Designing a minibinder against GTP cyclohydrolase 1

Our target is GTP cyclohydrolase 1, the enzyme that starts tetrahydrobiopterin synthesis in animals. The binder is a 78-residue helical minibinder. Nothing here comes from the bench: the structures are computed models, and every verdict on a change is a computed prediction too.

Target sequence: MEKSRGARCTNGFPEREPPRPGASRPVEKSPRPEAKSPQPADGWKADRPRSEEENQLNLPSLAAAYSSILRSLGEDPQRQGLLKTPWRAATAMQFFTKGYQETISDVLNDAIFDEDHDEMVIVKDIDMFSMCEHHLVPFVGRVHIGYLPNKQVLGLSKLARIVEIYSRRLQVQERLTKQIAVAITEALQPAGVGVVIEATHMCMVMRGVQKMNSKTVTSTMLGVFREDPKTREEFLTLIKS

Starting binder sequence: DDEEEELARLIRRYVNGEDRDEVAERVAELLGLDSEQARRILEILLRFLAHNANSRGERFDDGEALAAMLMIWVAQFQ

A model of the two together, with the target as the first chain:
Amino acid sequence: MEKSRGARCTNGFPEREPPRPGASRPVEKSPRPEAKSPQPADGWKADRPRSEEENQLNLPSLAAAYSSILRSLGEDPQRQGLLKTPWRAATAMQFFTKGYQETISDVLNDAIFDEDHDEMVIVKDIDMFSMCEHHLVPFVGRVHIGYLPNKQVLGLSKLARIVEIYSRRLQVQERLTKQIAVAITEALQPAGVGVVIEATHMCMVMRGVQKMNSKTVTSTMLGVFREDPKTREEFLTLIKS
Amino acid sequence: DDEEEELARLIRRYVNGEDRDEVAERVAELLGLDSEQARRILEILLRFLAHNANSRGERFDDGEALAAMLMIWVAQFQ
Repeated sequence: MEKSRGARCTNGFPEREPPRPGASRPVEKSPRPEAKSPQPADGWKADRPRSEEENQLNLPSLAAAYSSILRSLGEDPQRQGLLKTPWRAATAMQFFTKGYQETISDVLNDAIFDEDHDEMVIVKDIDMFSMCEHHLVPFVGRVHIGYLPNKQVLGLSKLARIVEIYSRRLQVQERLTKQIAVAITEALQPAGVGVVIEATHMCMVMRGVQKMNSKTVTSTMLGVFREDPKTREEFLTLIKS
Repeated sequence: DDEEEELARLIRRYVNGEDRDEVAERVAELLGLDSEQARRILEILLRFLAHNANSRGERFDDGEALAAMLMIWVAQFQ
């Protein structure tokens, strides 16, 4: 049982392939980030929101999968203490992954306001609970968001909703951090965005004393937050206060 | 042999602030963990419950389901 690569829950991609972005297919690129890669292949992941009808239809098979997990780990799913466990776990997992049932655009439709502000907007200490896609165990923490408006601002409660939608999915902490920043960029086209997440991962807690107190920090800085150190320093200072 | 139900009761006691050190030790015994691991796991669950209850008009308050998930999560590492 090799967990991990501690980076798995946080960002285990082998290398950013030096992803220097676009280094390879730049020939055309529309530079907009939302044009990130081609659409995912069919069959791997549906490209439409999961529905409650699908939840009901899939519940028995999800429960059967949990029963198979218990058996494969050496337990007897028919013993009295585990008789209801597969169904309860399947139900809980559908709840923990409800972010697949929502889209960002539906949440943001009427929450963007025209404002003539150009000062930084910061919401810090947004609580986050998510599920690591590598181990299917949780990681929890806080999300801090800042952006510099360009004529449009978002209702403050909607920033927390963006965090909730993406965190209630199977995730990698670095991807979660980037998805939040990109969603804000696409919704408001601000001069820049900064997102910082610090989290505790259950997989690290399970690995014992030397690792259970670790916290993992990830950040994404876009626009002026990436290009201007003074803007980035202001943001980082304010989320610490 | 109702480990799931006992774990659900222990999680409720932890969330309610009742004898947290004793609860953590009992959870550690039930799940085969050391006490500090159990405390950290219970704090993860507490943060989930404290912040998800009403934010979307939905409430996850099924302690047996949470206990079931916790048993499965721990079993993956043992």

The site on the target mixes three kinds of surface. One helix offers T85, R88, A89 and A92, with F95, F96 and K98 further along. Strands supply a greasy patch with F129, M131, V137, P138 and V140, joined by M202, C203 and M206 from a helix. Charged and polar groups such as D127, E164 and R168 complete it. On the binder, helix 1 sits near R88, helix 3 crosses the strands, and helix 4 runs between the two regions. Each variant below is compared with the current lead, which at first is the starting design.

1. Our first substitution is N to S at position 52, in helix 3. The N52S variant: no gain, no loss, by prediction, so the lead stays. In the lead, N52 hydrogen-bonds to the target's R168 through its side chain. S52 still meets R168, but through its backbone. Keeping a polar link to that arginine may be why so little changes, even though the binder's L33 and I41 each lose a methionine contact.

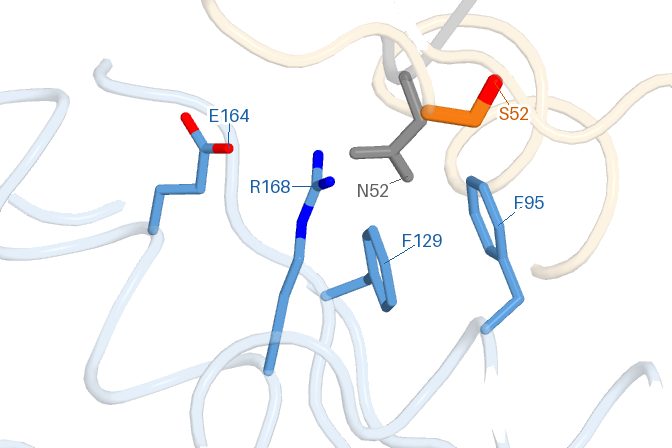
Close-up of N to S at position 52, old side chain gray, new one orange, with target residues F95, F129, E164 and R168 in blue. Here and below, any dashes link polar atoms that lie close in one sampled model; a bond that most other predictions lack is treated as absent in the text.

2. Next, E to Q at position 36, also in helix 3. Binding to the target under E36Q is predicted to be preserved, and the lead is unchanged. E36 rests against the target's M212, and Q36 does the same. The glutamate has no charged partner on the target, so losing its charge probably costs little.

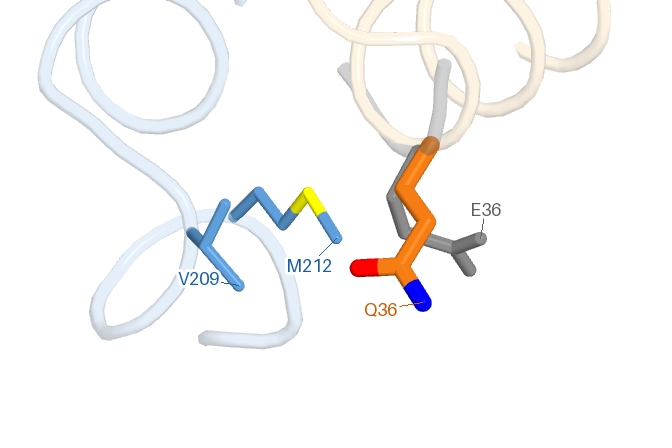
Close-up of E to Q at position 36, with target residues V209 and M212.

3. Now helix 4, and W to T at position 73. W73T leaves the binder a weaker binder, the model predicts, so we set it aside. W73 lies against F96, M131, V137, P138 and M202, and its side chain hydrogen-bonds to the backbone of L136. T73 keeps only V137. A small threonine likely cannot fill the space of a large aromatic ring.

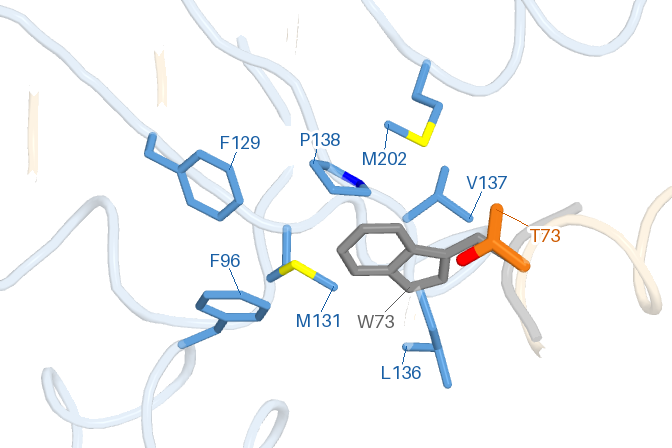
Close-up of W to T at position 73, with target residues F96, F129, M131, L136, V137, P138 and M202.

4. In helix 1, we try E to D at position 4. The E4D variant is a keeper: it is predicted to bind the target better, and it becomes the current lead. The shorter acid keeps the hydrogen bond to T85 and the salt bridge to R88, and now also packs against R88. Nearby, the binder's D2 and E5 form salt bridges with R88 as well, and D2 touches G81. The gain plausibly comes from more negative charge gathered around that arginine.

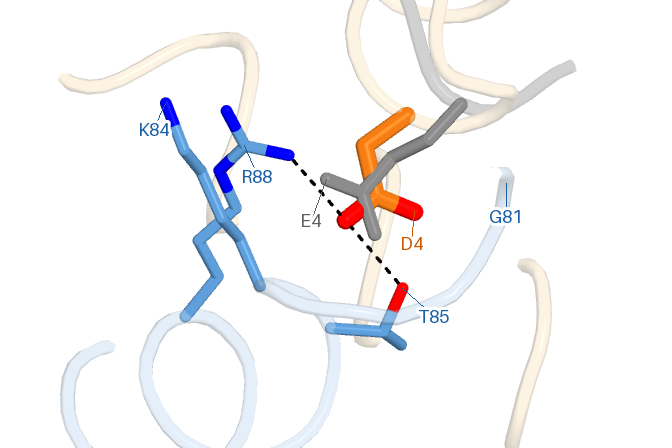
Close-up of E to D at position 4, with target residues G81, K84, T85 and R88.

5. On the new lead, A to V at position 68, in helix 4. Binding to the target under A68V is predicted to be impaired, and the lead stands. Both side chains touch T85, R88 and A89, so the local contacts look alike. What disappears is in the binder's first residues: D2 loses G81 and R88, and E3 loses its salt bridge to R79. Perhaps the bulkier valine crowds a close-fitting spot.

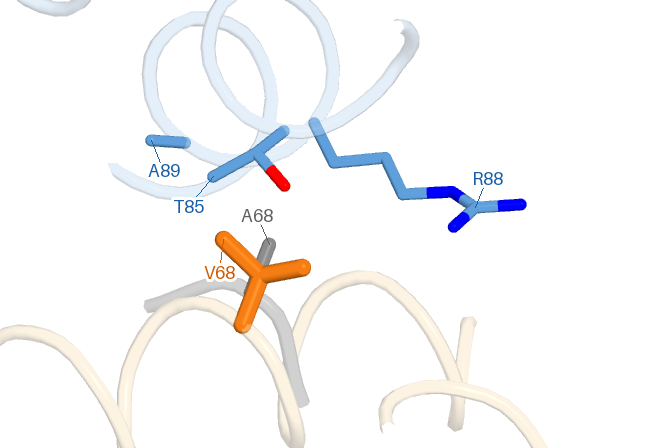
Close-up of A to V at position 68, with target residues T85, R88 and A89.

6. Back in helix 3, I to M at position 44. I44M leaves the binder a stronger binder, again by prediction, and it takes over as the current lead, with D4 still in place. I44 packs against V140 and M202; M44 keeps both and adds T200. Elsewhere, H51 picks up a hydrogen bond to E164, and W73 now meets F129. The longer, flexible methionine probably covers more of this greasy surface.

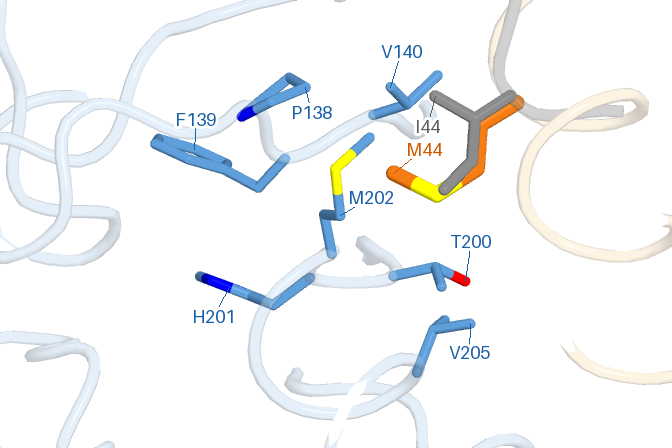
Close-up of I to M at position 44, with target residues P138, F139, V140, T200, H201, M202 and V205.

7. Near the start of the chain, D to S at position 2. The D2S variant: no gain, no loss predicted, and the lead is kept. D2 forms a salt bridge with R88 and touches G81. S2 still touches G81 and swaps the salt bridge for a hydrogen bond to R88. Since D4 and E5 also offer negative charge to R88, one acid fewer may matter little.

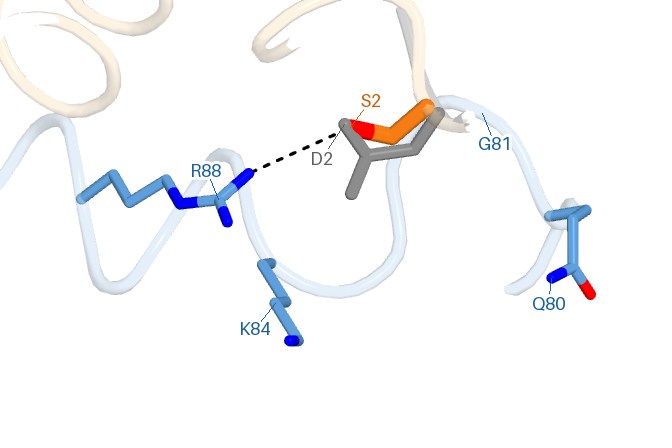
Close-up of D to S at position 2, with target residues Q80, G81, K84 and R88.

8. In helix 4, M to I at position 71. Binding to the target under M71I is predicted to be impaired, so the substitution is dropped. Here the contacts are little help: both side chains only graze L82. The losses appear at other binder positions, where H51 gives up its hydrogen bond to E164 and E58 its contacts with K98 and R168. Why this change would cause that is unclear.

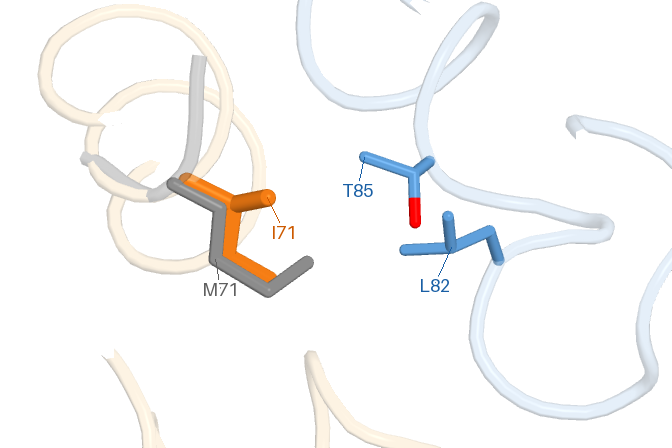
Close-up of M to I at position 71, with target residues L82 and T85.

9. Further along helix 4, Q to M at position 76. Q76M leaves the binder a weaker binder in the model's judgment, and the lead remains. The side chain of Q76 hydrogen-bonds to the backbone of H135. M76 has only faint contacts, with I69, L73, H135, L136 and V137. A nonpolar methionine cannot replace that polar link, which is the likely reason. H51 and E58 also lose the same contacts as in the previous variant.

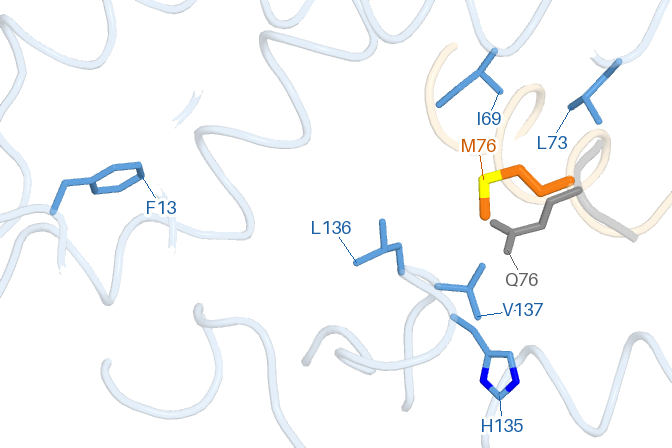
Close-up of Q to M at position 76, with target residues F13, I69, L73, H135, L136 and V137.

10. One residue on, F to H at position 77. The F77H variant is a drop: it is predicted to bind the target worse, and the lead holds. Both rings pack against V137, C203 and M206, so a list of neighbors cannot separate them. Their character can: histidine is more polar than phenylalanine, and probably less at home among these mostly greasy side chains.

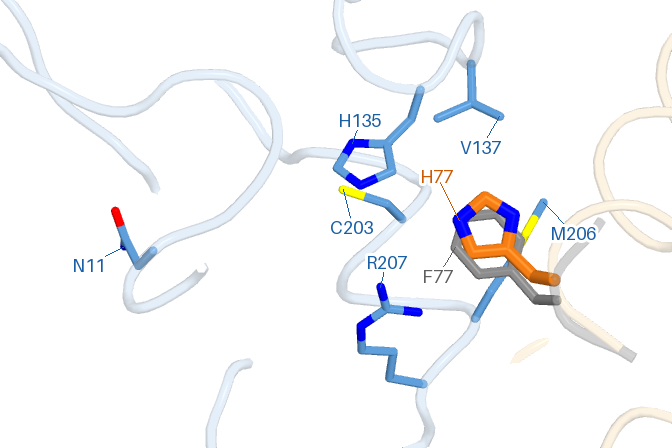
Close-up of F to H at position 77, with target residues N11, H135, V137, C203, M206 and R207.

11. Still in helix 4, M to I at position 69. Binding to the target under M69I is predicted to be preserved, with no change of lead. M69 packs against Y66, A89, A92, M93 and F96. I69 keeps the first three and loses the last two. Both side chains are greasy, which may be enough here.

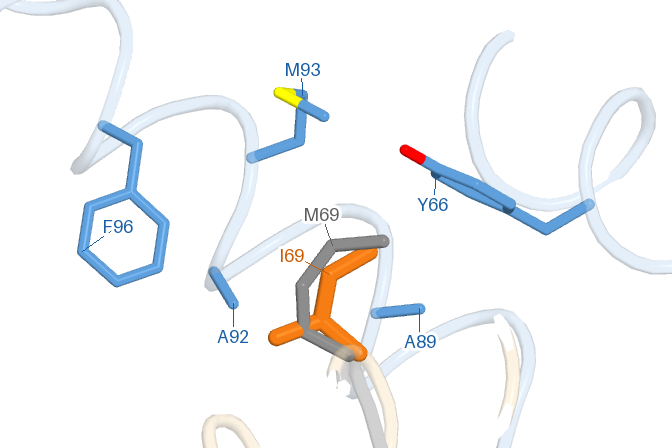
Close-up of M to I at position 69, with target residues Y66, A89, A92, M93 and F96.

12. Same helix, A to L at position 65. A65L leaves the binder a far weaker binder, the largest predicted loss so far, and the lead stays. A65 packs against R88. For L65 the model cannot settle on a trustworthy placement, so there are no new contacts to interpret. The much larger leucine may simply not fit where the helix lies close to the target.

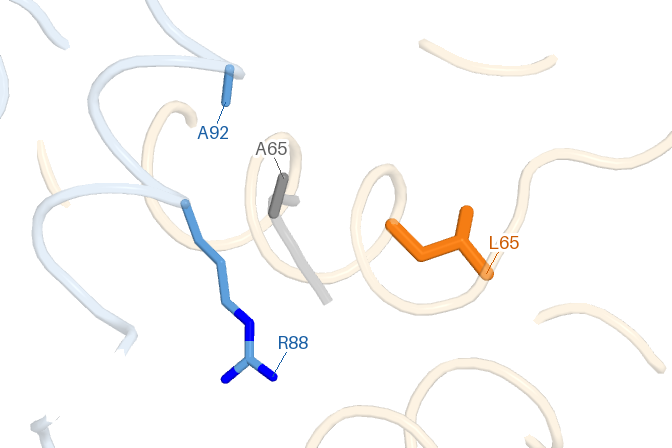
Close-up of A to L at position 65, the variant laid onto the earlier design's pose, with target residues R88 and A92.

13. In helix 3, H to Y at position 51. The H51Y variant: no gain, no loss expected, and H51 stays. The histidine packs against D127 and hydrogen-bonds to E164. The tyrosine keeps both, packs on F129 and E164 too, and adds a hydrogen bond to R168. More contacts, yet no predicted benefit; the contacts alone don't tell us why.

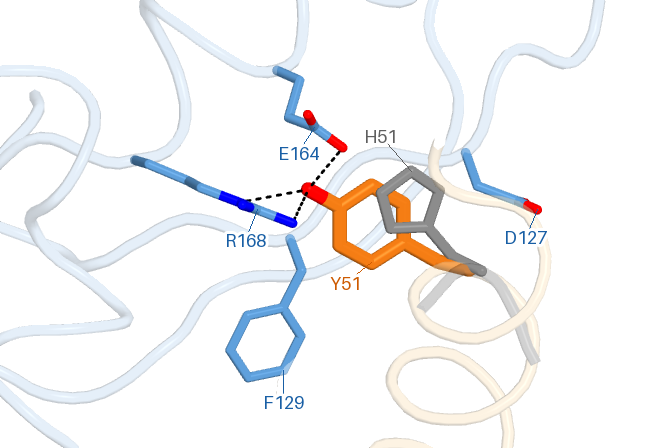
Close-up of H to Y at position 51, with target residues D127, F129, E164 and R168.

14. We return to position 36, this time E to K. Binding to the target under E36K is predicted to be preserved, and the lead is unchanged. K36 packs against M212, as E36 does. Negative, neutral and positive side chains have now all scored alike here, which suggests that charge matters little at this spot.

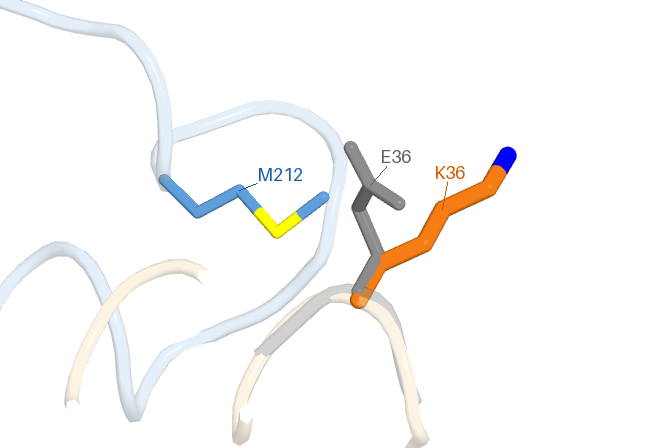
Close-up of E to K at position 36, with target residue M212.

15. Finally, in the loop before helix 4, E to A at position 58. E58A leaves the binder an equally good binder, by prediction, so the lead is not replaced. E58 packs on F95 and K98, forms a salt bridge with K98, and hydrogen-bonds to R168 through its backbone. A58 keeps only the packing on K98. The salt bridge may add little overall, since charged groups must shed water to pair.

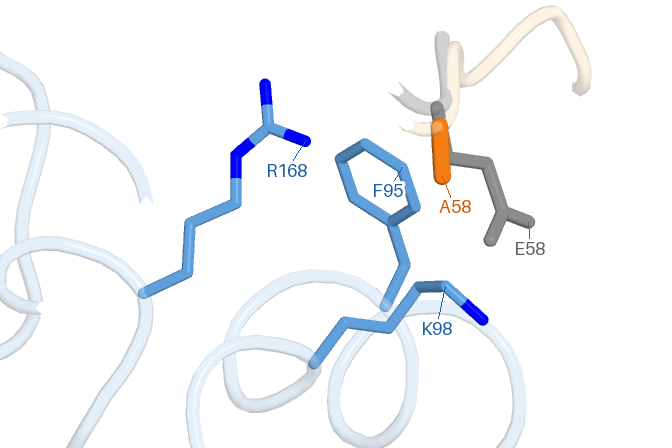
Close-up of E to A at position 58, with target residues F95, K98 and R168.

So the overall best is the starting design with two substitutions, E4D and I44M. Together they are predicted to make a far better binder than the start.

Final binder sequence: DDEDEELARLIRRYVNGEDRDEVAERVAELLGLDSEQARRILEMLLRFLAHNANSRGERFDDGEALAAMLMIWVAQFQ

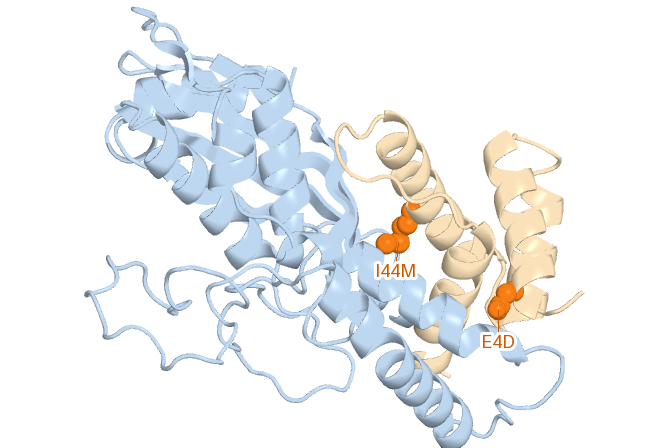
The whole final complex, target pale blue and binder pale orange, with the side chains that differ from the start as orange spheres.

What does this target want from a binder? The predictions favor three things.

First, acid near R88. Aspartate at position 4 is preferred to glutamate, while position 2 accepts either aspartate or serine.

Second, greasy side chains that fill the patch around V137, V140 and M202. That means a large aromatic at 73, where threonine falls short; phenylalanine rather than histidine at 77; and methionine rather than isoleucine at 44. Position 69 takes either methionine or isoleucine.

Third, a polar side chain at 76 that can reach the backbone of H135.

The thing to avoid is added bulk where helix 4 passes R88: alanine is favored at 65 and 68, with leucine at 65 the costliest change predicted. Keep methionine at 71 over isoleucine, though the reason is unclear. Positions 36, 51, 52 and 58 tolerated every substitution tried, so they offer room to adjust other properties. Whether any of these designs truly binds is a question for the lab.